Side-chain swaps in a minibinder against a Fur family regulator

The target was a Fur family transcriptional regulator from Candidatus Cryptobacteroides sp.

Target sequence: MGKRSLQSDGKAFEDTLRKHNLKVTPQRIAVYEALVSLGHASADEVASHIAGQAKSKVSVASVYNILAQLTALNLCRNRLTMGGKMVFDITTRRHLHLYNTMEDSLIDYPDEELMRRIDELFAGKRFRGFKVEGIEVNILVHPTRHRKKV

Starting binder sequence: EEKIKVRAQKDKDGSKLVEVILRPKDDGVAKLAVILVQTKDGTQTVNLFGIMKDGSQYSANVNDDIDLSKLSPAIRKAFEKAIKIAKEKMKKL

Here is the predicted structure of the unmutated complex.
């Protein structure tokens, strides 16, 4: 087995769409690429990212339709934040997040050393009757310099 | 206890969406969402997302012909409730 990129591959994405009889459209590519760039995002955040990048707009409605299709293809995972926000995560592997409790937002905190130490803490631990599929760590935060909004 | 969050908006191109997020108590479903989309030509699409208490996920994208019969009774009932809420809210947009 050769080393392969675990990150998204635009050609591989297009091939996956074709394999599942989905047309390769600019909107589907834009949504997927936005999610790759953001790592995790709500449909609103994906739509805003696309608008900022291409000076074009895609409706939040269209983004939801596409994200549902990507989730069904296992190209992302959805999660619901503690605040009730629907977020889509391109990465299916374990990683750390900061959860901003004031903004109800997730921020990637990529710390391979910290994740390695977490894995070591759980090495050899068993949960009777269960197989561990993964460990998610969300660090709850709030901004220290947030201005009061009027 | 069951919690419901509803958001509705109309986009500048005339398309509409209603997002219903439901956290049912004791239904085997940890969270679900129904996003009802209406394009500017009036065509409706229903987007279903479910996270089960065992961590498994369900999603579907359907055009008004929603077949929930393959889902467990508890999951189906929760989705049906959320779909009803979404459709009622959409009519008022």
């Amino acid at each position: 087995m050769g080393k392969r990129s675990l990150q998204s591959d635009g050609k591989a994405f297009e091939d996956t769409l074709r394999k599942h009889n989905l047309k390769v459209t600019p909107q589907r590519i834009a949504v997927y690429e936005a999610l790759v760039s953001l790592g995790h995002a709500s449909a609103d955040e994906v739509a805003s990212h696309i608008a900022g990048q291409a000076k074009s707009k895609v409706s939040v409605a269209s983004v939801y339709n596409i994200l549902a299709q990507l989730t069904a293809l296992n190209l992302c995972r959805n999660r619901l934040t503690m605040g009730g926000k629907m977020v889509f995560d391109i990465t299916t592997r374990r990683h750390l997040h900061l959860y901003n409790t004031m903004e109800d937002s997730l921020i990637d905190y990529p710390d391979e050393e910290l994740m390695r130490r977490i894995d070591e803490l759980f090495a050899g631990k068993r949960f009777r009757g269960f197989k561990v599929e993964g460990i998610e760590v969300n660090i709850l935060v709030h901004p220290t310099r947030h201005r009061k909004k009027v | 206890e069951e919690k419901i969050k509803v958001r509705a908006q109309k986009d500048k191109d005339g398309s509409k969406l209603v997002e219903v997020i439901l956290r049912p108590k004791d239904d085997g479903v940890a969270k679900l969402a129904v996003i009802l989309v209406q394009t500017k030509d009036g065509t409706q699409t229903v987007n279903l997302f479910g996270i089960m208490k065992d961590g498994s996920q369900y999603s579907a994208n359907v055009n008004d012909d929603i077949d929930l019969s393959k889902l467990s009774p508890a999951i189906r009932k929760a989705f049906e409730k959320a779909i009803k809420i979404a459709k009622e809210k959409m009519k008022k947009l």

All structures and binding changes here were predicted by computer, and none was measured.

The first mutant combined K5Y and E19Q on the starting binder, which served as the template, the best design so far. Binder K5 grazed target G83, and E19 hydrogen-bonded to target Y64. The pair was expected to reduce affinity and was dropped. The mutant could not be placed reliably on the target, so the contacts offered no explanation.

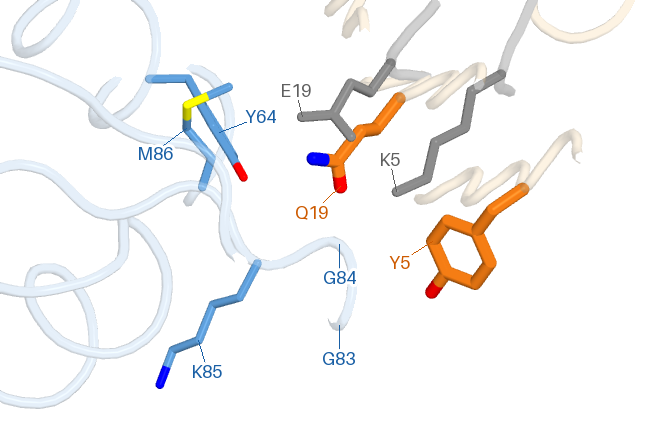
E19Q and K5Y near target Y64 and G83 to M86, with old side chains gray, new ones orange and target residues blue. Here and below, any dashes link polar atoms that lie close in one sampled model; only those that persist from model to model count as bonds in the text.

E19D came with R23Y, which replaced an arginine hydrogen-bonded to the backbone of target M82. This mutant was computed to be unfavorable, and its pose was also uncertain. Aspartate may be too short to reach target Y64, but the loss of the arginine could matter just as much.

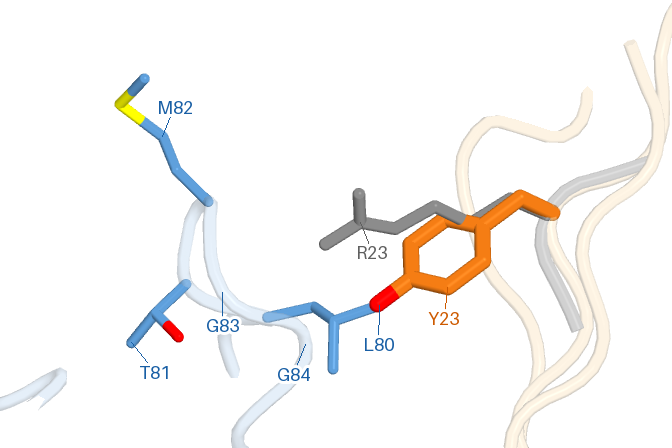
R23Y beside target L80 to G84, with the mutant laid onto the template's pose.

N47Q and F49L changed two neighbors on the binder's fourth strand. N47 hydrogen-bonded to target N65 and touched A68, while F49 lay against target A68, N78, M86 and F88. The swaps were expected to enhance affinity greatly, and this mutant became the template. Q47 now rested on target A68 and M86, and L49 on N78, R79, L80 and M86. Binder D13 gained a hydrogen bond to target S59, and E19 settled against Y64, though near the like charge of D44. The smaller leucine may have let the sheet seat better, but the two swaps could not be credited separately.

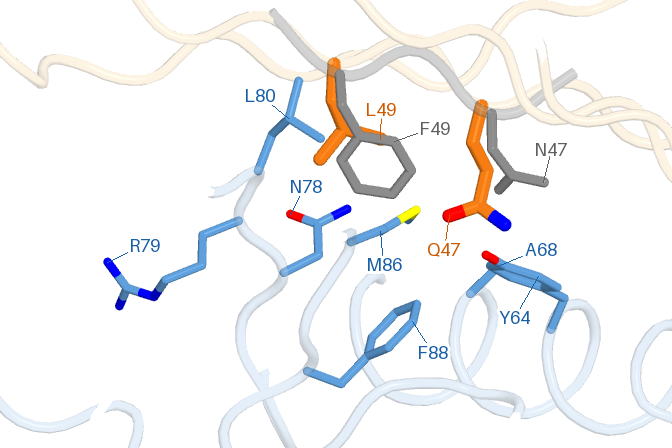
F49L and N47Q among target Y64, A68, N78, L80, M86 and F88, with the old binder laid onto the new pose.

K31E and Q47K each altered a charge. Binder K31 hydrogen-bonded to the backbone of target M82, and Q47 sat on A68 and M86. The mutant was computed to be strongly unfavorable, and no trustworthy pose emerged. Glutamate cannot donate a hydrogen bond as lysine does, and a charge at 47 would face a largely nonpolar patch, so either was a plausible cause.

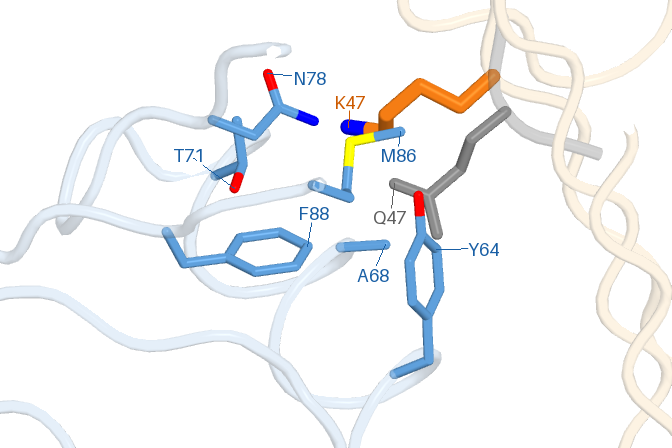
Q47K amid target Y64, A68, T71, N78, M86 and F88.

In the L17M and A30Q mutant, the leucine being replaced touched target V60 and Y64, and the alanine just brushed M82. A large drop in affinity was expected. Q30 made fuller contact with target M82, but M17 kept only Y64, and binder D13 lost its bond to target S59. A branched leucine may fill the space between V60 and Y64 better than a flexible methionine.

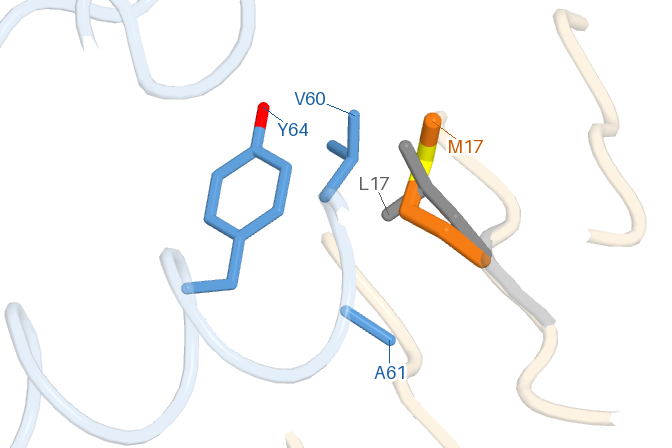
L17M next to target V60, A61 and Y64.

R7Y replaced the binder's salt-bridge partner for target D44, and K31L replaced the lysine bonded to the M82 backbone. Together they were computed to be very unfavorable. Y7 found no stable contact, and L31 lay on target L80 and M82 without a hydrogen bond. Binder R23 picked up a bond to that backbone, but E19 lost its hold on target Y64. The missing polar links, the salt bridge among them, probably outweighed the added nonpolar contact.

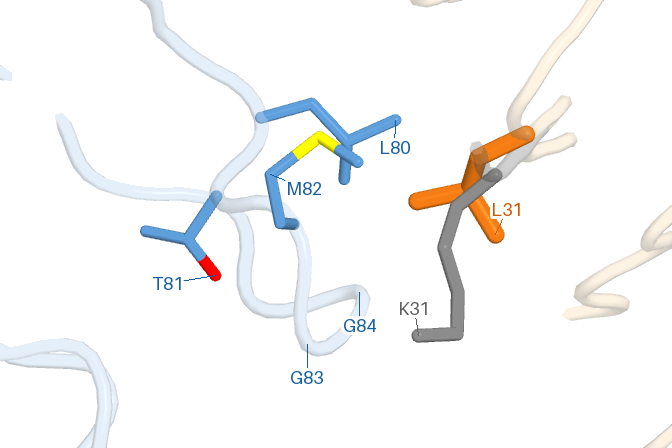
K31L against target L80 to G84.

D11N and I21V were both conservative swaps, of an aspartate resting on target S59 and an isoleucine at the edge of G84. They were expected to reduce affinity sharply. N11 only skimmed target S59 and A61, and V21 only skimmed G84 and M86. Binder S15 lost its hydrogen bond to target S59, and E19 no longer lay against Y64, suggesting that small changes had loosened the neighboring contacts.

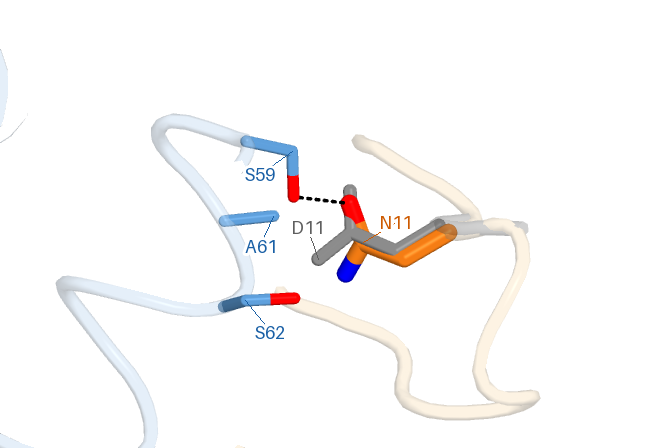
D11N near target S59, A61 and S62, with the old binder laid onto the new pose.

D11M changed the same aspartate, alongside I35R, at an isoleucine seated on target Y64 and M86. The computed effect was heavily unfavorable, and the binder had no dependable placement. Burying an arginine against aromatic and methionine side chains would likely be costly, although D11M may have contributed.

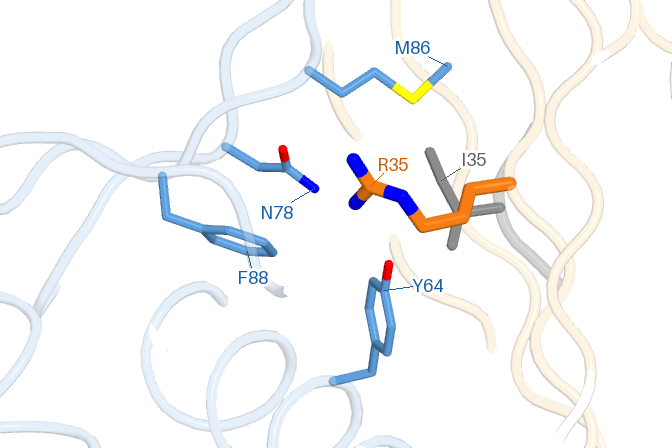
I35R facing target Y64, N78, M86 and F88.

K16R was paired with E19N. Binder K16 scarcely reached target A61, whereas E19 both bonded to and leaned on Y64, close to the acidic D44. Affinity was expected to fall steeply. R16 remained marginal, N19 hardly met target Y64, and binder L17 slipped off V60. Removing the charge near D44 apparently did not repay the lost tyrosine contact. With glutamine and aspartate also in losing mutants, both the length and the charge of E19 may matter.

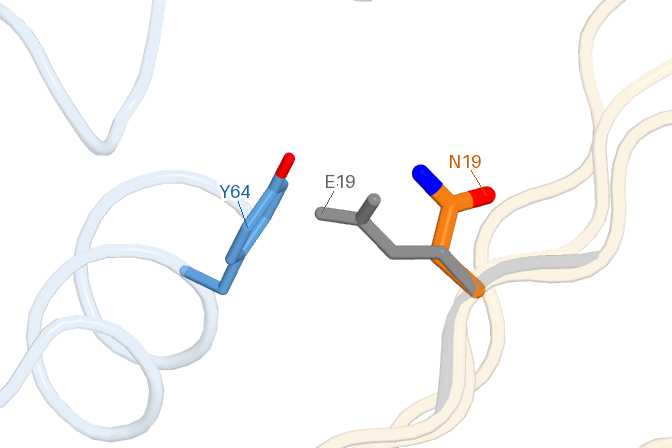
E19N beside target Y64, with the old binder laid onto the new pose.

K16E and L17M revisited the lysine near target A61 and the leucine on V60 and Y64. This combination was computed to be unfavorable. E16 stayed peripheral, while M17 touched target A61 and Y64 and again missed V60. Binder D13 and S15 both lost their bonds to target S59. The repeated loss of V60 supported a preference for leucine, though L17M was never tested alone.

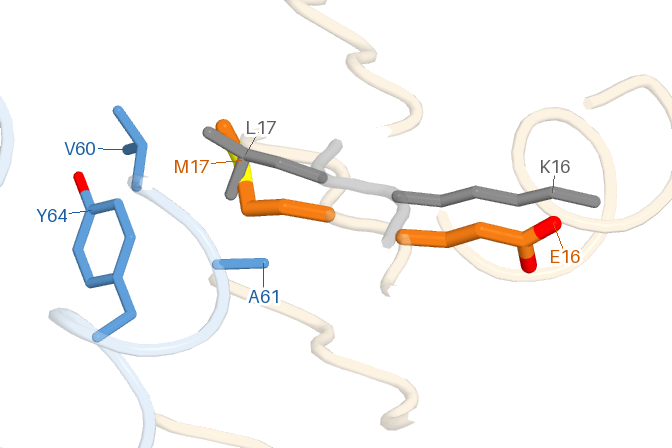
L17M and K16E by target V60, A61 and Y64.

K31N and I35V shortened the lysine bonded to target M82 and the isoleucine on Y64 and M86. Expected affinity was essentially unchanged, and the template was kept. N31 preserved the backbone hydrogen bond and touched target L80 and G84, while V35 retained both of its partners. Smaller side chains seemed tolerable here when they did the same jobs.

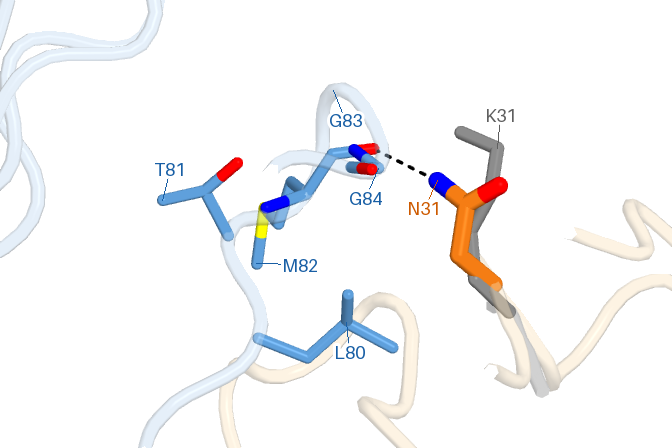
K31N along target L80 to G84.

K31M and A33L put larger nonpolar surfaces on the third strand, where K31 bonded to target M82 and A33 touched L80. The pair was expected to reduce affinity. M31 spread over target L80, M82 and G84 but gave up the hydrogen bond. L33 reached target L80 and M86, while binder I51 lost T81. The extra bulk may have held the sheet away from the target's strands.

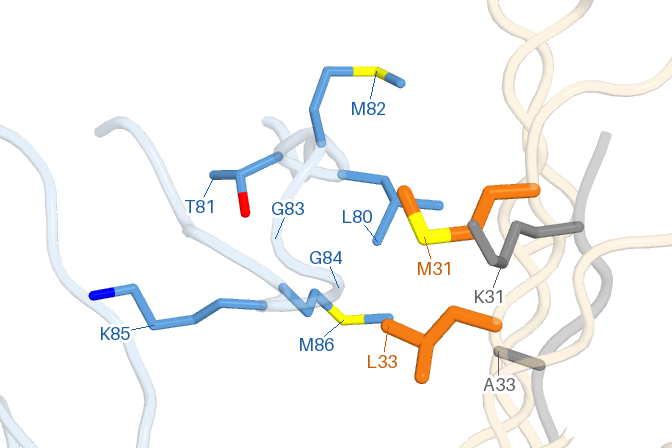
K31M and A33L against target L80 to M86.

S15E and Q47L replaced a serine hydrogen-bonded to target S59 and the glutamine on A68 and M86. The mutant was computed to be favorable and became the new template. E15 bonded to both target S59 and S62, and L47 lay against Y64 and A68. Binder I21 and A33 gained contact with target M86 as L49 left it, and D11 and D13 let go of S59. A carboxylate can accept bonds from two hydroxyls, and leucine suits a nonpolar helix face, so both swaps may have helped.

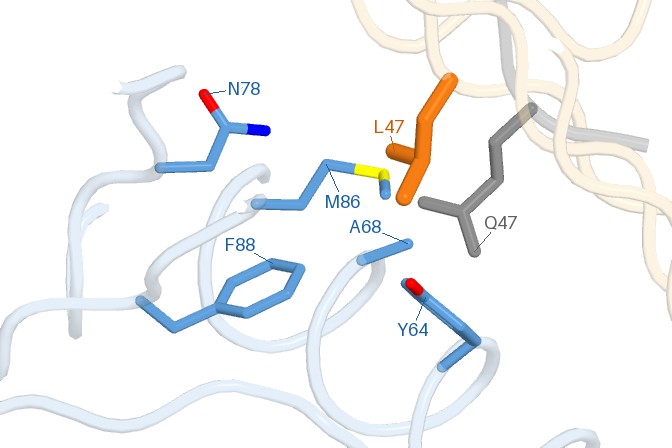
Q47L among target Y64, A68, N78, M86 and F88.

K31Q came with L47Q, which restored the earlier glutamine. In the template, K31 touched target L80 and bonded to M82, and L47 lay on Y64 and A68. A loss of affinity was expected. Q31 kept its hydrogen bond and widened its contacts, and Q47 bonded to the backbone of target Y64, but binder E19, I21 and A33 all lost target M86. The bond at 31 was evidently no guarantee, and leucine at 47 may support better packing around M86.

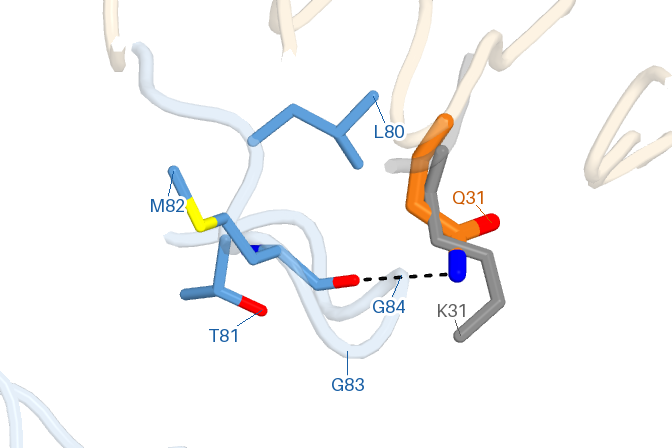
K31Q beside target L80 to G84.

E15Y and A33G exchanged the glutamate bridging target S59 and S62 and the alanine on L80 and M86. The result was computed to be unfavorable. Y15 lay across target A61, S62 and N65 without either hydrogen bond, and G33 barely reached L80. Binder D11 gained a bond to target S59, but L17 lost V60. Both swaps removed contacts, so neither could be singled out.

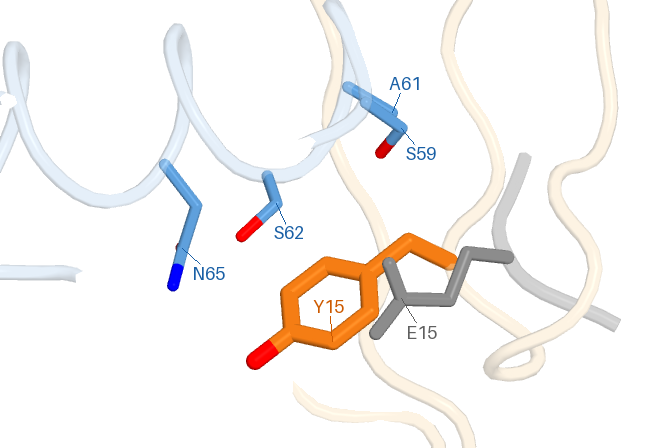
E15Y near target S59, A61, S62 and N65.

A33L and L47Q were then combined, changing the residues on target L80 and M86 and on Y64 and A68, respectively. They were expected to reduce affinity substantially. L33 kept the alanine's partners and Q47 touched target A68 and M86, yet binder E19 and I21 lost M86, and T45 lost its bond to target N65. Since mutants with leucine or glycine at 33 all fared worse, alanine may be the size that fits.

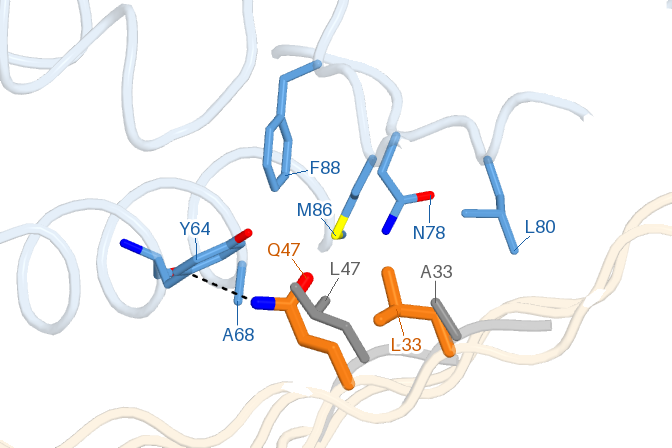
L47Q and A33L amid target Y64, A68, N78, L80, M86 and F88.

L47R and M52E introduced charges in place of the leucine on target Y64 and A68 and a methionine that grazed M82. The mutant was computed to be markedly unfavorable. The pose shifted, R47 moved to target N78, and E52 remained marginal. Binder L17 came off target V60 and E19 no longer lay against Y64. As with lysine earlier, a positive charge at 47 seemed poorly matched to this patch.

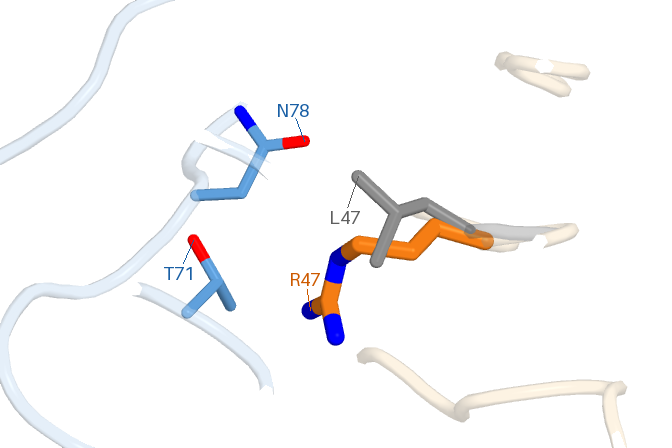
L47R near target T71 and N78, with the old binder laid onto the new pose.

T45N changed a threonine hydrogen-bonded to target N65, and K70Q a loop lysine with no lasting target contact. The pair was expected to lower affinity. N45 kept the bond and Q70 stayed clear of the target, while binder E19 lost target M86 and I21 lost G84. These changes did not clearly explain the result, though threonine's preference for strands might play a part.

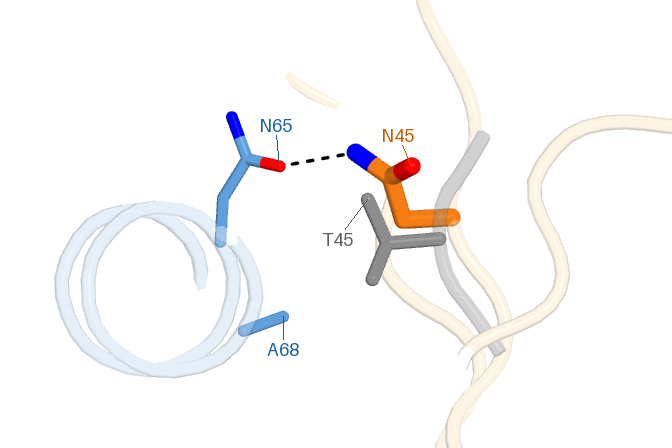
T45N next to target N65 and A68.

The best design was therefore the S15E and Q47L mutant, which differed from the start by S15E, N47L and F49L. It was computed to be far more favorable than the starting binder, with a confidently predicted interface.

Final binder sequence: EEKIKVRAQKDKDGEKLVEVILRPKDDGVAKLAVILVQTKDGTQTVLLLGIMKDGSQYSANVNDDIDLSKLSPAIRKAFEKAIKIAKEKMKKL

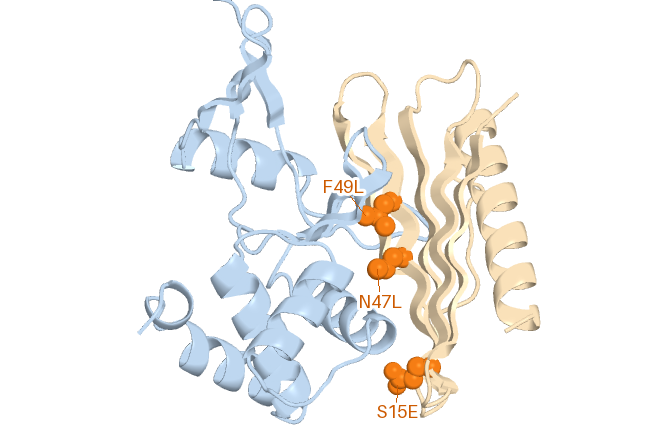
The final complex, with the target pale blue, the binder pale orange and the side chains that differ from the start as orange spheres.

The predictions favored a binder sheet that laid moderately sized nonpolar side chains across the target's V60, Y64, A68, L80 and M86. On the binder this meant leucine at 17, 47 and 49, isoleucine at 21, isoleucine or valine at 35, and a small alanine at 33. Around that core they favored R7 paired with target D44, E15 bridging target S59 and S62, E19 on target Y64, and T45 at target N65. Position 31 did best with lysine or asparagine bonded to the backbone of target M82.

The predictions argued against positive charges at binder positions 35 and 47, methionine at 17, a larger or smaller residue at 33, and giving up the polar contacts at 7, 15, 19 and 31. Because every mutant carried two swaps, these preferences were inferences, firmest where several mutants pointed the same way.